The target is a catechol 2,3-dioxygenase-like lactoylglutathione lyase family enzyme: MFITGVRHLKIWVTDLGRSRAFYEKVFRLEHSISFADDDGVVRGMSFRIPGVAFELAIRENPELAKAMHDADPFALATTREGLEQWVEHLDRLDIWHPPIVRASRGWACGFRDPDGIQIRLYAYDEEVAGETGDHVVSGGAPKKWMGS

Our starting binder is an antibody Fv, numbered sequentially along each chain: VH: QVQLQQSDAELVKPGASVKISCKASGYTSNNYEMHWVKQKPEQGLEWIGYIELENGKKKYNEKFKGKATLTADKSSSTAYMQLNSLTSEDSAVYFCKMTLDGYWGQGTTLTVSS VL: DIVMTQSQKFMSTSLGNRVSVTCKASQNIKNLLAWFQQKPGQSPKTLIYSADIRASGVPDRFTGSGSGTDFTLTINNVQSEDLAEYFCQQDLTYPFTFGGGTKLEIK

Computed backbone of the complex, before any changes:
């Protein structure tokens, strides 16, 4: 048996509406599926990211979201040019991020969602030459998140 | 570019059934909700329900249970809505809509007339 | 069911003006609200989702604001092509209900 890819990344959030607005602004998402509880209240959503093979899912669960604060659970692939575009994009959204840094297999940057989960962006080199890798992907606490 | 193409206008007798289609093109996944919306001039817009194209999972507005039946054919990226036991109150324009924040079909006008 | 109320059924304005269309939810819907534009004889078009995010291709003179129960669609510098009916819809709780609509006219 083999794995053929990532079906979705699931992120636990404290407030569905706040996090939906954040992720939709950051990634320019397209809604796919809503997940409702037994009372018909939407507690989660999945989204497509244009050009990306997996979906992003957010699910409201305050206890799990709080437990995942500061976690760095995944890295999203991009190009070196893509990292520069991401930095400009995050700056326009007034989302704090560290500088792009040399990592063991390429270049990395990151930012935090409203609940403090780290979202790493990683561009691999075409050549991977003996990197020892000092990374600063997540810097201090979030300065500003999506909102008004 | 994503397009939703709905079937042509229908003129039918009271008591009949009709099946309206909505074909998606320009989208490579079937993992989405196709929503259906009714529009009457005096009553505005009403949400009928949705079907997930990939797996046929559906949700109905309770008001339309028994009136509408949602189905899908994922191999052709087509969603269907069958309306049963038609009356003049069912005369309306019916829209399909991909997801909550997505694209709308052109609408299908249903006229129920004796 | 969550009742969505657009208290102004009709609004008149002049080209270049600023107009605000309001929508009130009968209970807290967070920011899970969308705005649609429907021009005469056309299907609706999504303008705003998540209360304040413009859909692709929507001019920046359209802005959404509000959260909870009170929401506003603001059209700055009204153009002739903005003559339409505007609807809100909540997408928090099934069934996903619409407001009654607001028709914008140019005098």

Every structure and binding effect here comes from computation rather than measurement.

The first candidate takes heavy-chain Glu52 to Met and light-chain Thr93 to Tyr. The glutamate rests against target Ile33, while the threonine grazes the target loop of Asp39, Gly40 and Val41. If the binder takes on both mutations, its engagement with the target will likely be impaired. The methionine still meets Ile33, the tyrosine leans on Val41, and the heavy chain adds contacts with target Ser32 and Arg48. Those contacts don't explain the decline, and the starting design remains the current lead.

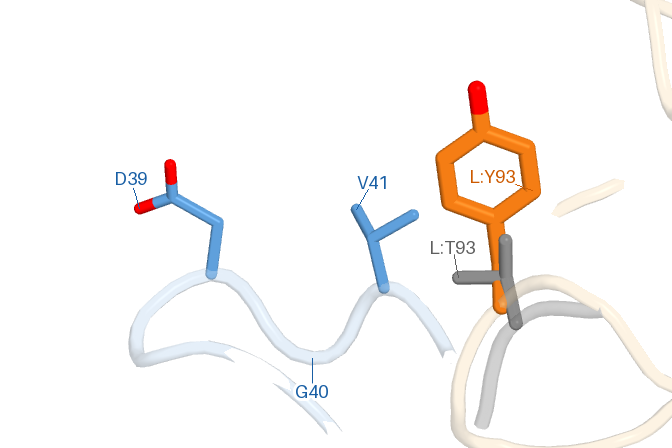
Light-chain Thr93 to Tyr, with the old side chain in gray, the new one in orange, and target Asp39, Gly40 and Val41 in blue. Here and below, any dashes link polar atoms that lie close in one sampled model; the text counts only contacts that most of the models share.

Next come light-chain Lys30 to His and light-chain Tyr94 to Gln. The lysine forms a salt bridge with target Glu60, close to target Arg43. The tyrosine lies against target Ala36 and Gly40, sharing a backbone hydrogen bond with the glycine. This pair, compared with the current lead, is predicted to reduce affinity sharply. The candidate cannot be placed reliably on the target and is dropped. Losing the charge, the aromatic ring or both may be responsible.

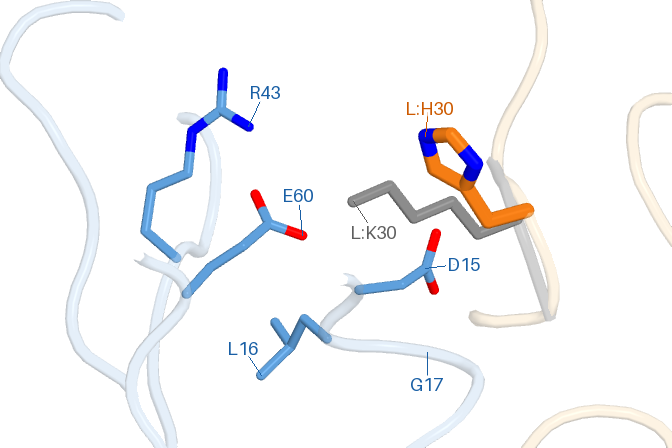
Light-chain Lys30 to His, laid onto the earlier design's pose, near target Asp15, Arg43 and Glu60.

Now take light-chain Ser56 to Thr, at a CDR-L2 position with no consistent target contact. Once this mutation is made, binding is expected to stay level with the current lead. The threonine only brushes target Arg28, probably too lightly to matter, so the serine stays.

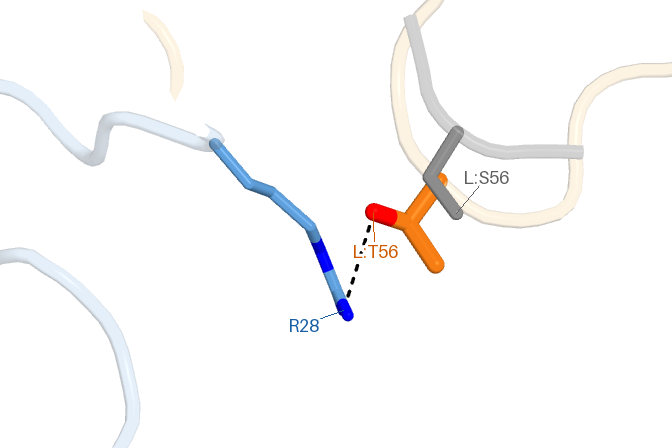
Light-chain Ser56 to Thr, with target Arg28.

In CDR-L1, we have light-chain Asn31 to Leu. The asparagine sits against target Gly17 and hydrogen-bonds to its backbone. If the binder adopts leucine here, its engagement will likely be severely impaired. Leucine still touches the glycine but cannot make the hydrogen bond, which may leave a polar backbone group covered and without a partner. We keep the asparagine.

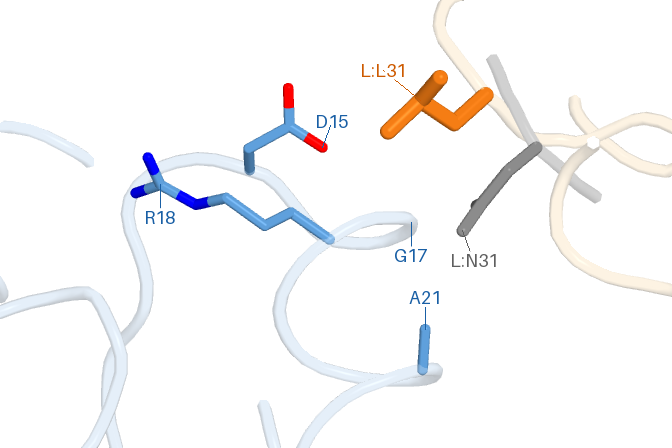
Light-chain Asn31 to Leu, beside target Asp15, Gly17, Arg18 and Ala21.

The next candidate combines heavy-chain Thr99 to Ser with light-chain Tyr94 to Phe. The threonine, in CDR-H3, contacts target His31, and the tyrosine, in CDR-L3, covers target Ala36 and Gly40. Compared with the current lead, the combination is predicted to enhance affinity. The serine keeps its packing and adds hydrogen bonds to the backbone of target His31 and Ser32, while heavy-chain Asp101 also settles against that histidine. Phenylalanine retains the tyrosine's contacts, suggesting the hydroxyl is dispensable. The new bonds are a plausible cause, though neither mutation is tested alone. Both are carried forward.

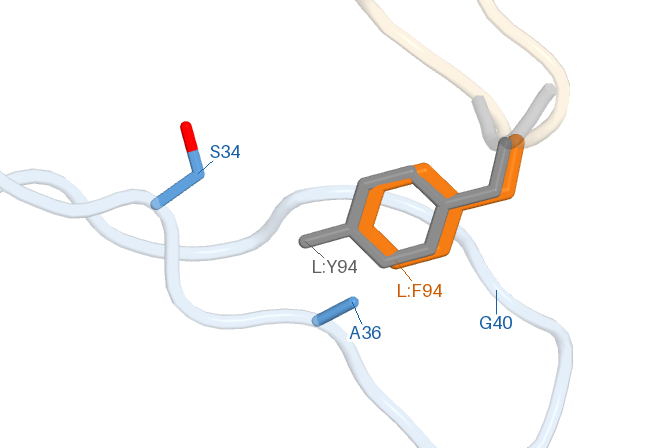
Light-chain Tyr94 to Phe, with target Ser34, Ala36 and Gly40.

From there, consider light-chain Leu92 to Met. The leucine side chain meets target Val41, and its backbone hydrogen-bonds to that of target Val42. Once methionine is in place, binding is expected to match the current lead. The packing on Val41 goes but the backbone bond survives, so the main chain may be what matters here. Leucine is retained.

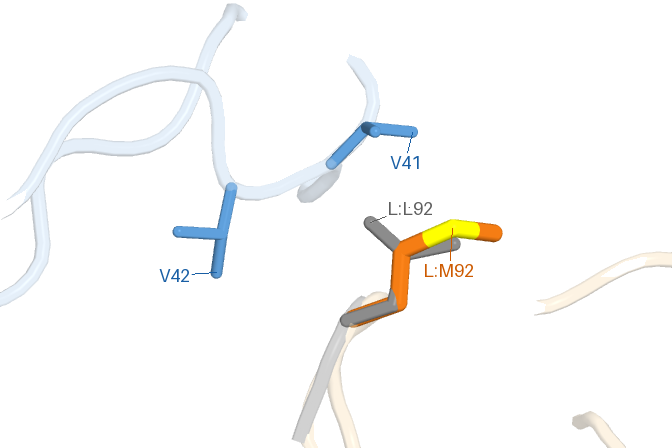
Light-chain Leu92 to Met, alongside target Val41 and Val42.

We return to CDR-H2 with heavy-chain Glu52 to Trp, replacing the glutamate that rests on target Ile33. If the binder takes on this mutation, its engagement will likely be preserved. Tryptophan reaches target Phe35 as well as Ile33, but the added nonpolar contact apparently brings no net benefit, and the current lead stands.

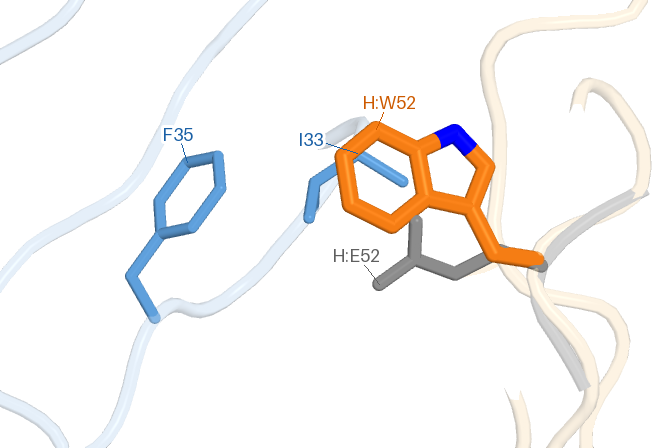
Heavy-chain Glu52 to Trp, with target Ile33 and Phe35.

Now we pair heavy-chain Ser99 to His with light-chain Leu92 to Val. The serine touches target His31 and bonds to the backbone there and at Ser32, while the leucine lies along target Val41 and Val42. These mutations, compared with the current lead, are predicted to reduce affinity. The new histidine keeps the packing but loses the serine's hydrogen bonds, and heavy-chain Leu100 loses its backbone bond to target His31. Valine keeps only the backbone bond to Val42, and new contacts appear elsewhere at target Ser32 and Gly17. Since methionine gave up the same Val41 packing at no predicted cost, the bulky histidine is the likelier cause, though it isn't isolated. Neither mutation is kept.

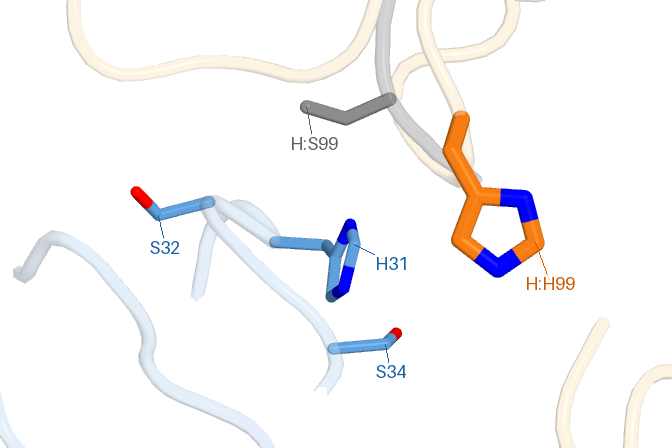
Heavy-chain Ser99 to His, near target His31, Ser32 and Ser34.

Light-chain Lys30 to Arg changes the residue that pairs with target Glu60 and sits near the like charge of target Arg43. Once this candidate is considered, binding is expected to stay about level with the current lead. Arginine reproduces both the attraction and the repulsion, which probably explains the tie, although heavy-chain Asn31 loses a backbone bond to target Ser32. The lysine stays.

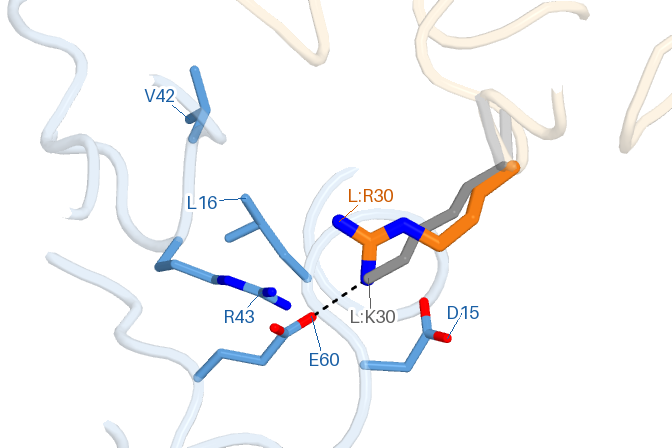
Light-chain Lys30 to Arg, among target Asp15, Leu16, Val42, Arg43 and Glu60.

Over in CDR-H1, heavy-chain Ser29 to Tyr replaces a residue that only just reaches target Arg48. If the binder makes this swap, its engagement will likely be much the same. The ring lies against Arg48, and heavy-chain Asn31 picks up target Ile33. Heavy-chain Tyr27 already engages that arginine, so another ring may be redundant. The mutation is set aside.

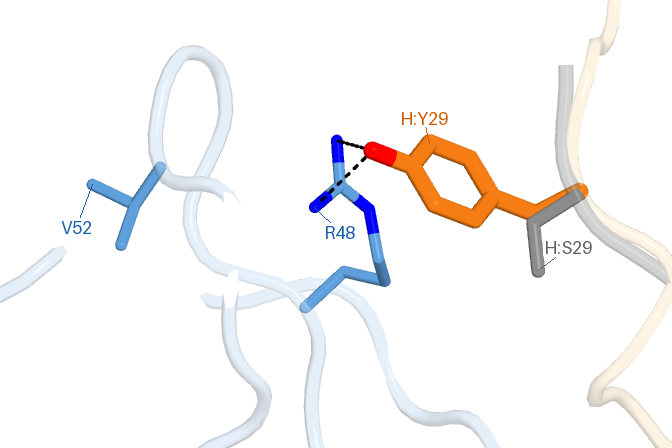
Heavy-chain Ser29 to Tyr, with target Arg48 and Val52.

Next is light-chain Leu32 to Phe. In the current lead, this leucine makes only glancing contact with target Leu16, Gly17, Arg20 and Met45. Against that design, the mutation is predicted to enhance affinity. Phenylalanine presses onto Leu16 and Gly17 at the start of a target helix, presumably filling space that leucine left open. This candidate becomes the current lead.

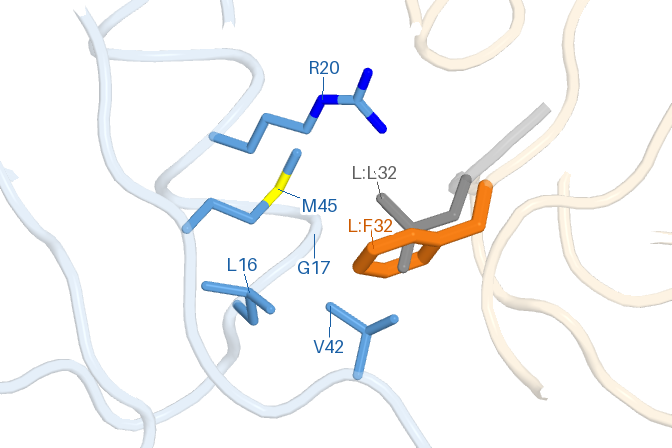
Light-chain Leu32 to Phe, with target Leu16, Gly17, Arg20, Val42 and Met45.

Then we take heavy-chain Tyr50 to His, where the CDR-H2 tyrosine skims target Ser34. Once histidine is in place, binding is expected to increase relative to the current lead. The histidine itself has no lasting contact with the target, though heavy-chain Asn31 now packs against target Glu55. The contacts offer no clear explanation, and the effect may be indirect. We carry the mutation forward.

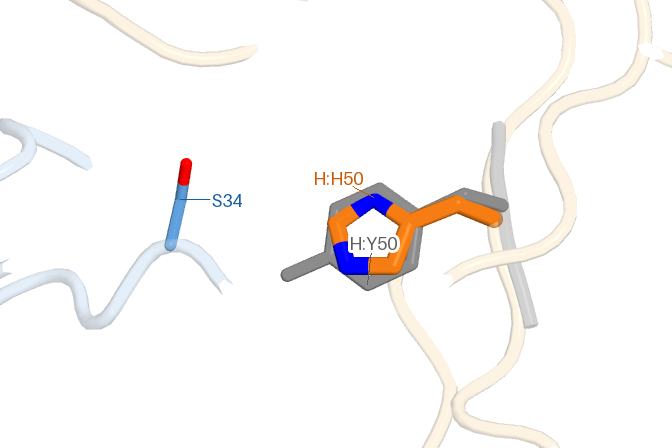
Heavy-chain Tyr50 to His, with target Ser34.

Back in CDR-H3, consider heavy-chain Leu100 to Phe. The leucine holds target His31 through packing and a backbone hydrogen bond. If the binder takes on phenylalanine, its engagement will likely be impaired. Both contacts persist, and light-chain Asp52 even gains a salt bridge to target Lys25, but heavy-chain Ser99 stops packing against target Ser32. The larger ring may disturb a closely fitted loop, and we stay with leucine.

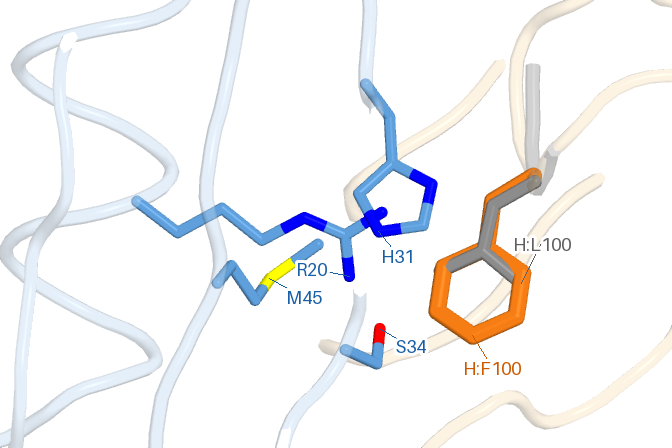
Heavy-chain Leu100 to Phe, near target Arg20, His31, Ser34 and Met45.

Another candidate joins heavy-chain Tyr32 to Met with heavy-chain Glu52 to Ile. The tyrosine lightly touches target Ser32 and Ile33, and the glutamate sits on Ile33. Together, compared with the current lead, the mutations are predicted to preserve affinity. The new isoleucine keeps the Ile33 contact, and methionine reaches target Arg48. Meanwhile, heavy-chain Tyr27 lets go of that arginine, and heavy-chain Ser99 loses its bond to the backbone of target Ser32. Gains and losses may cancel, and neither mutation is adopted.

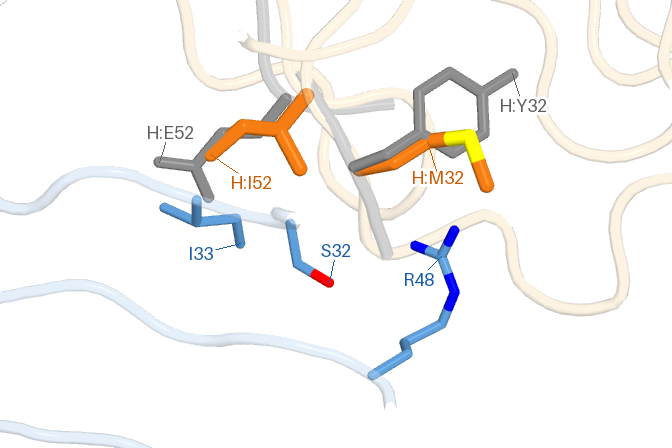
Heavy-chain Tyr32 to Met and Glu52 to Ile, with target Ser32, Ile33 and Arg48.

Light-chain Thr93 to Ser revisits the residue that grazes target Asp39, Gly40 and Val41. Once this mutation is made, binding is expected to stay level with the current lead. Serine hydrogen-bonds to the Gly40 backbone and nestles against Val41, but light-chain Lys30 loses its salt bridge to target Glu60. That may be an even trade, and the threonine stays.

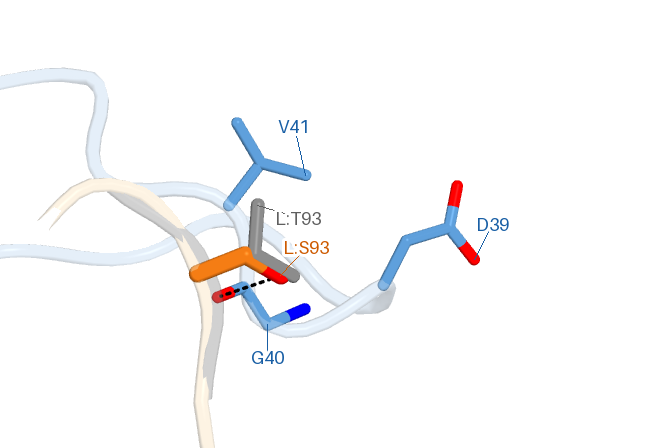
Light-chain Thr93 to Ser, beside target Asp39, Gly40 and Val41.

So the best design overall carries heavy-chain Tyr50 to His and Thr99 to Ser, along with light-chain Leu32 to Phe and Tyr94 to Phe. It is predicted to bind far better than the starting design, and its interface is modelled with confidence.

Here is its sequence: VH: QVQLQQSDAELVKPGASVKISCKASGYTSNNYEMHWVKQKPEQGLEWIGHIELENGKKKYNEKFKGKATLTADKSSSTAYMQLNSLTSEDSAVYFCKMSLDGYWGQGTTLTVSS VL: DIVMTQSQKFMSTSLGNRVSVTCKASQNIKNFLAWFQQKPGQSPKTLIYSADIRASGVPDRFTGSGSGTDFTLTINNVQSEDLAEYFCQQDLTFPFTFGGGTKLEIK

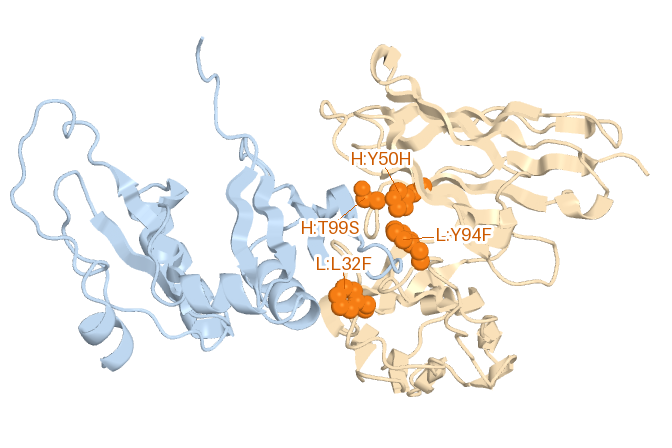
The whole final complex, with the target in pale blue, the binder in pale orange, and side chains that differ from the start as orange spheres.

What, then, does this target want from a binder? Along the target strand from His31 to Ser34, the predictions favor hydrogen bonds to the backbone, supplied by heavy-chain Glu33, Asp101 and a small, polar Ser99. Next to that serine they prefer leucine to phenylalanine at heavy-chain position 100. They also prefer histidine to tyrosine at heavy-chain position 50, for reasons that remain unclear.

At the target helix, they favor light-chain Asn31 bonding to the backbone of target Gly17, and an aromatic light-chain Phe32 covering target Leu16 and Gly17. Light-chain Ser50 and Asp91 give target Arg20 polar partners, though neither is varied here. At the target loop from Gly40 to Val42, the favored design pairs backbones through light-chain positions 92 and 94 and keeps a ring at 94.

The predictions argue against replacing light-chain Asn31 with a nonpolar residue, against adding bulk at heavy-chain positions 99 and 100, and against giving up the light-chain charge at 30 and ring at 94 together. Larger side chains at heavy-chain positions 29 and 52 are tolerated, but their extra contact brings no predicted gain.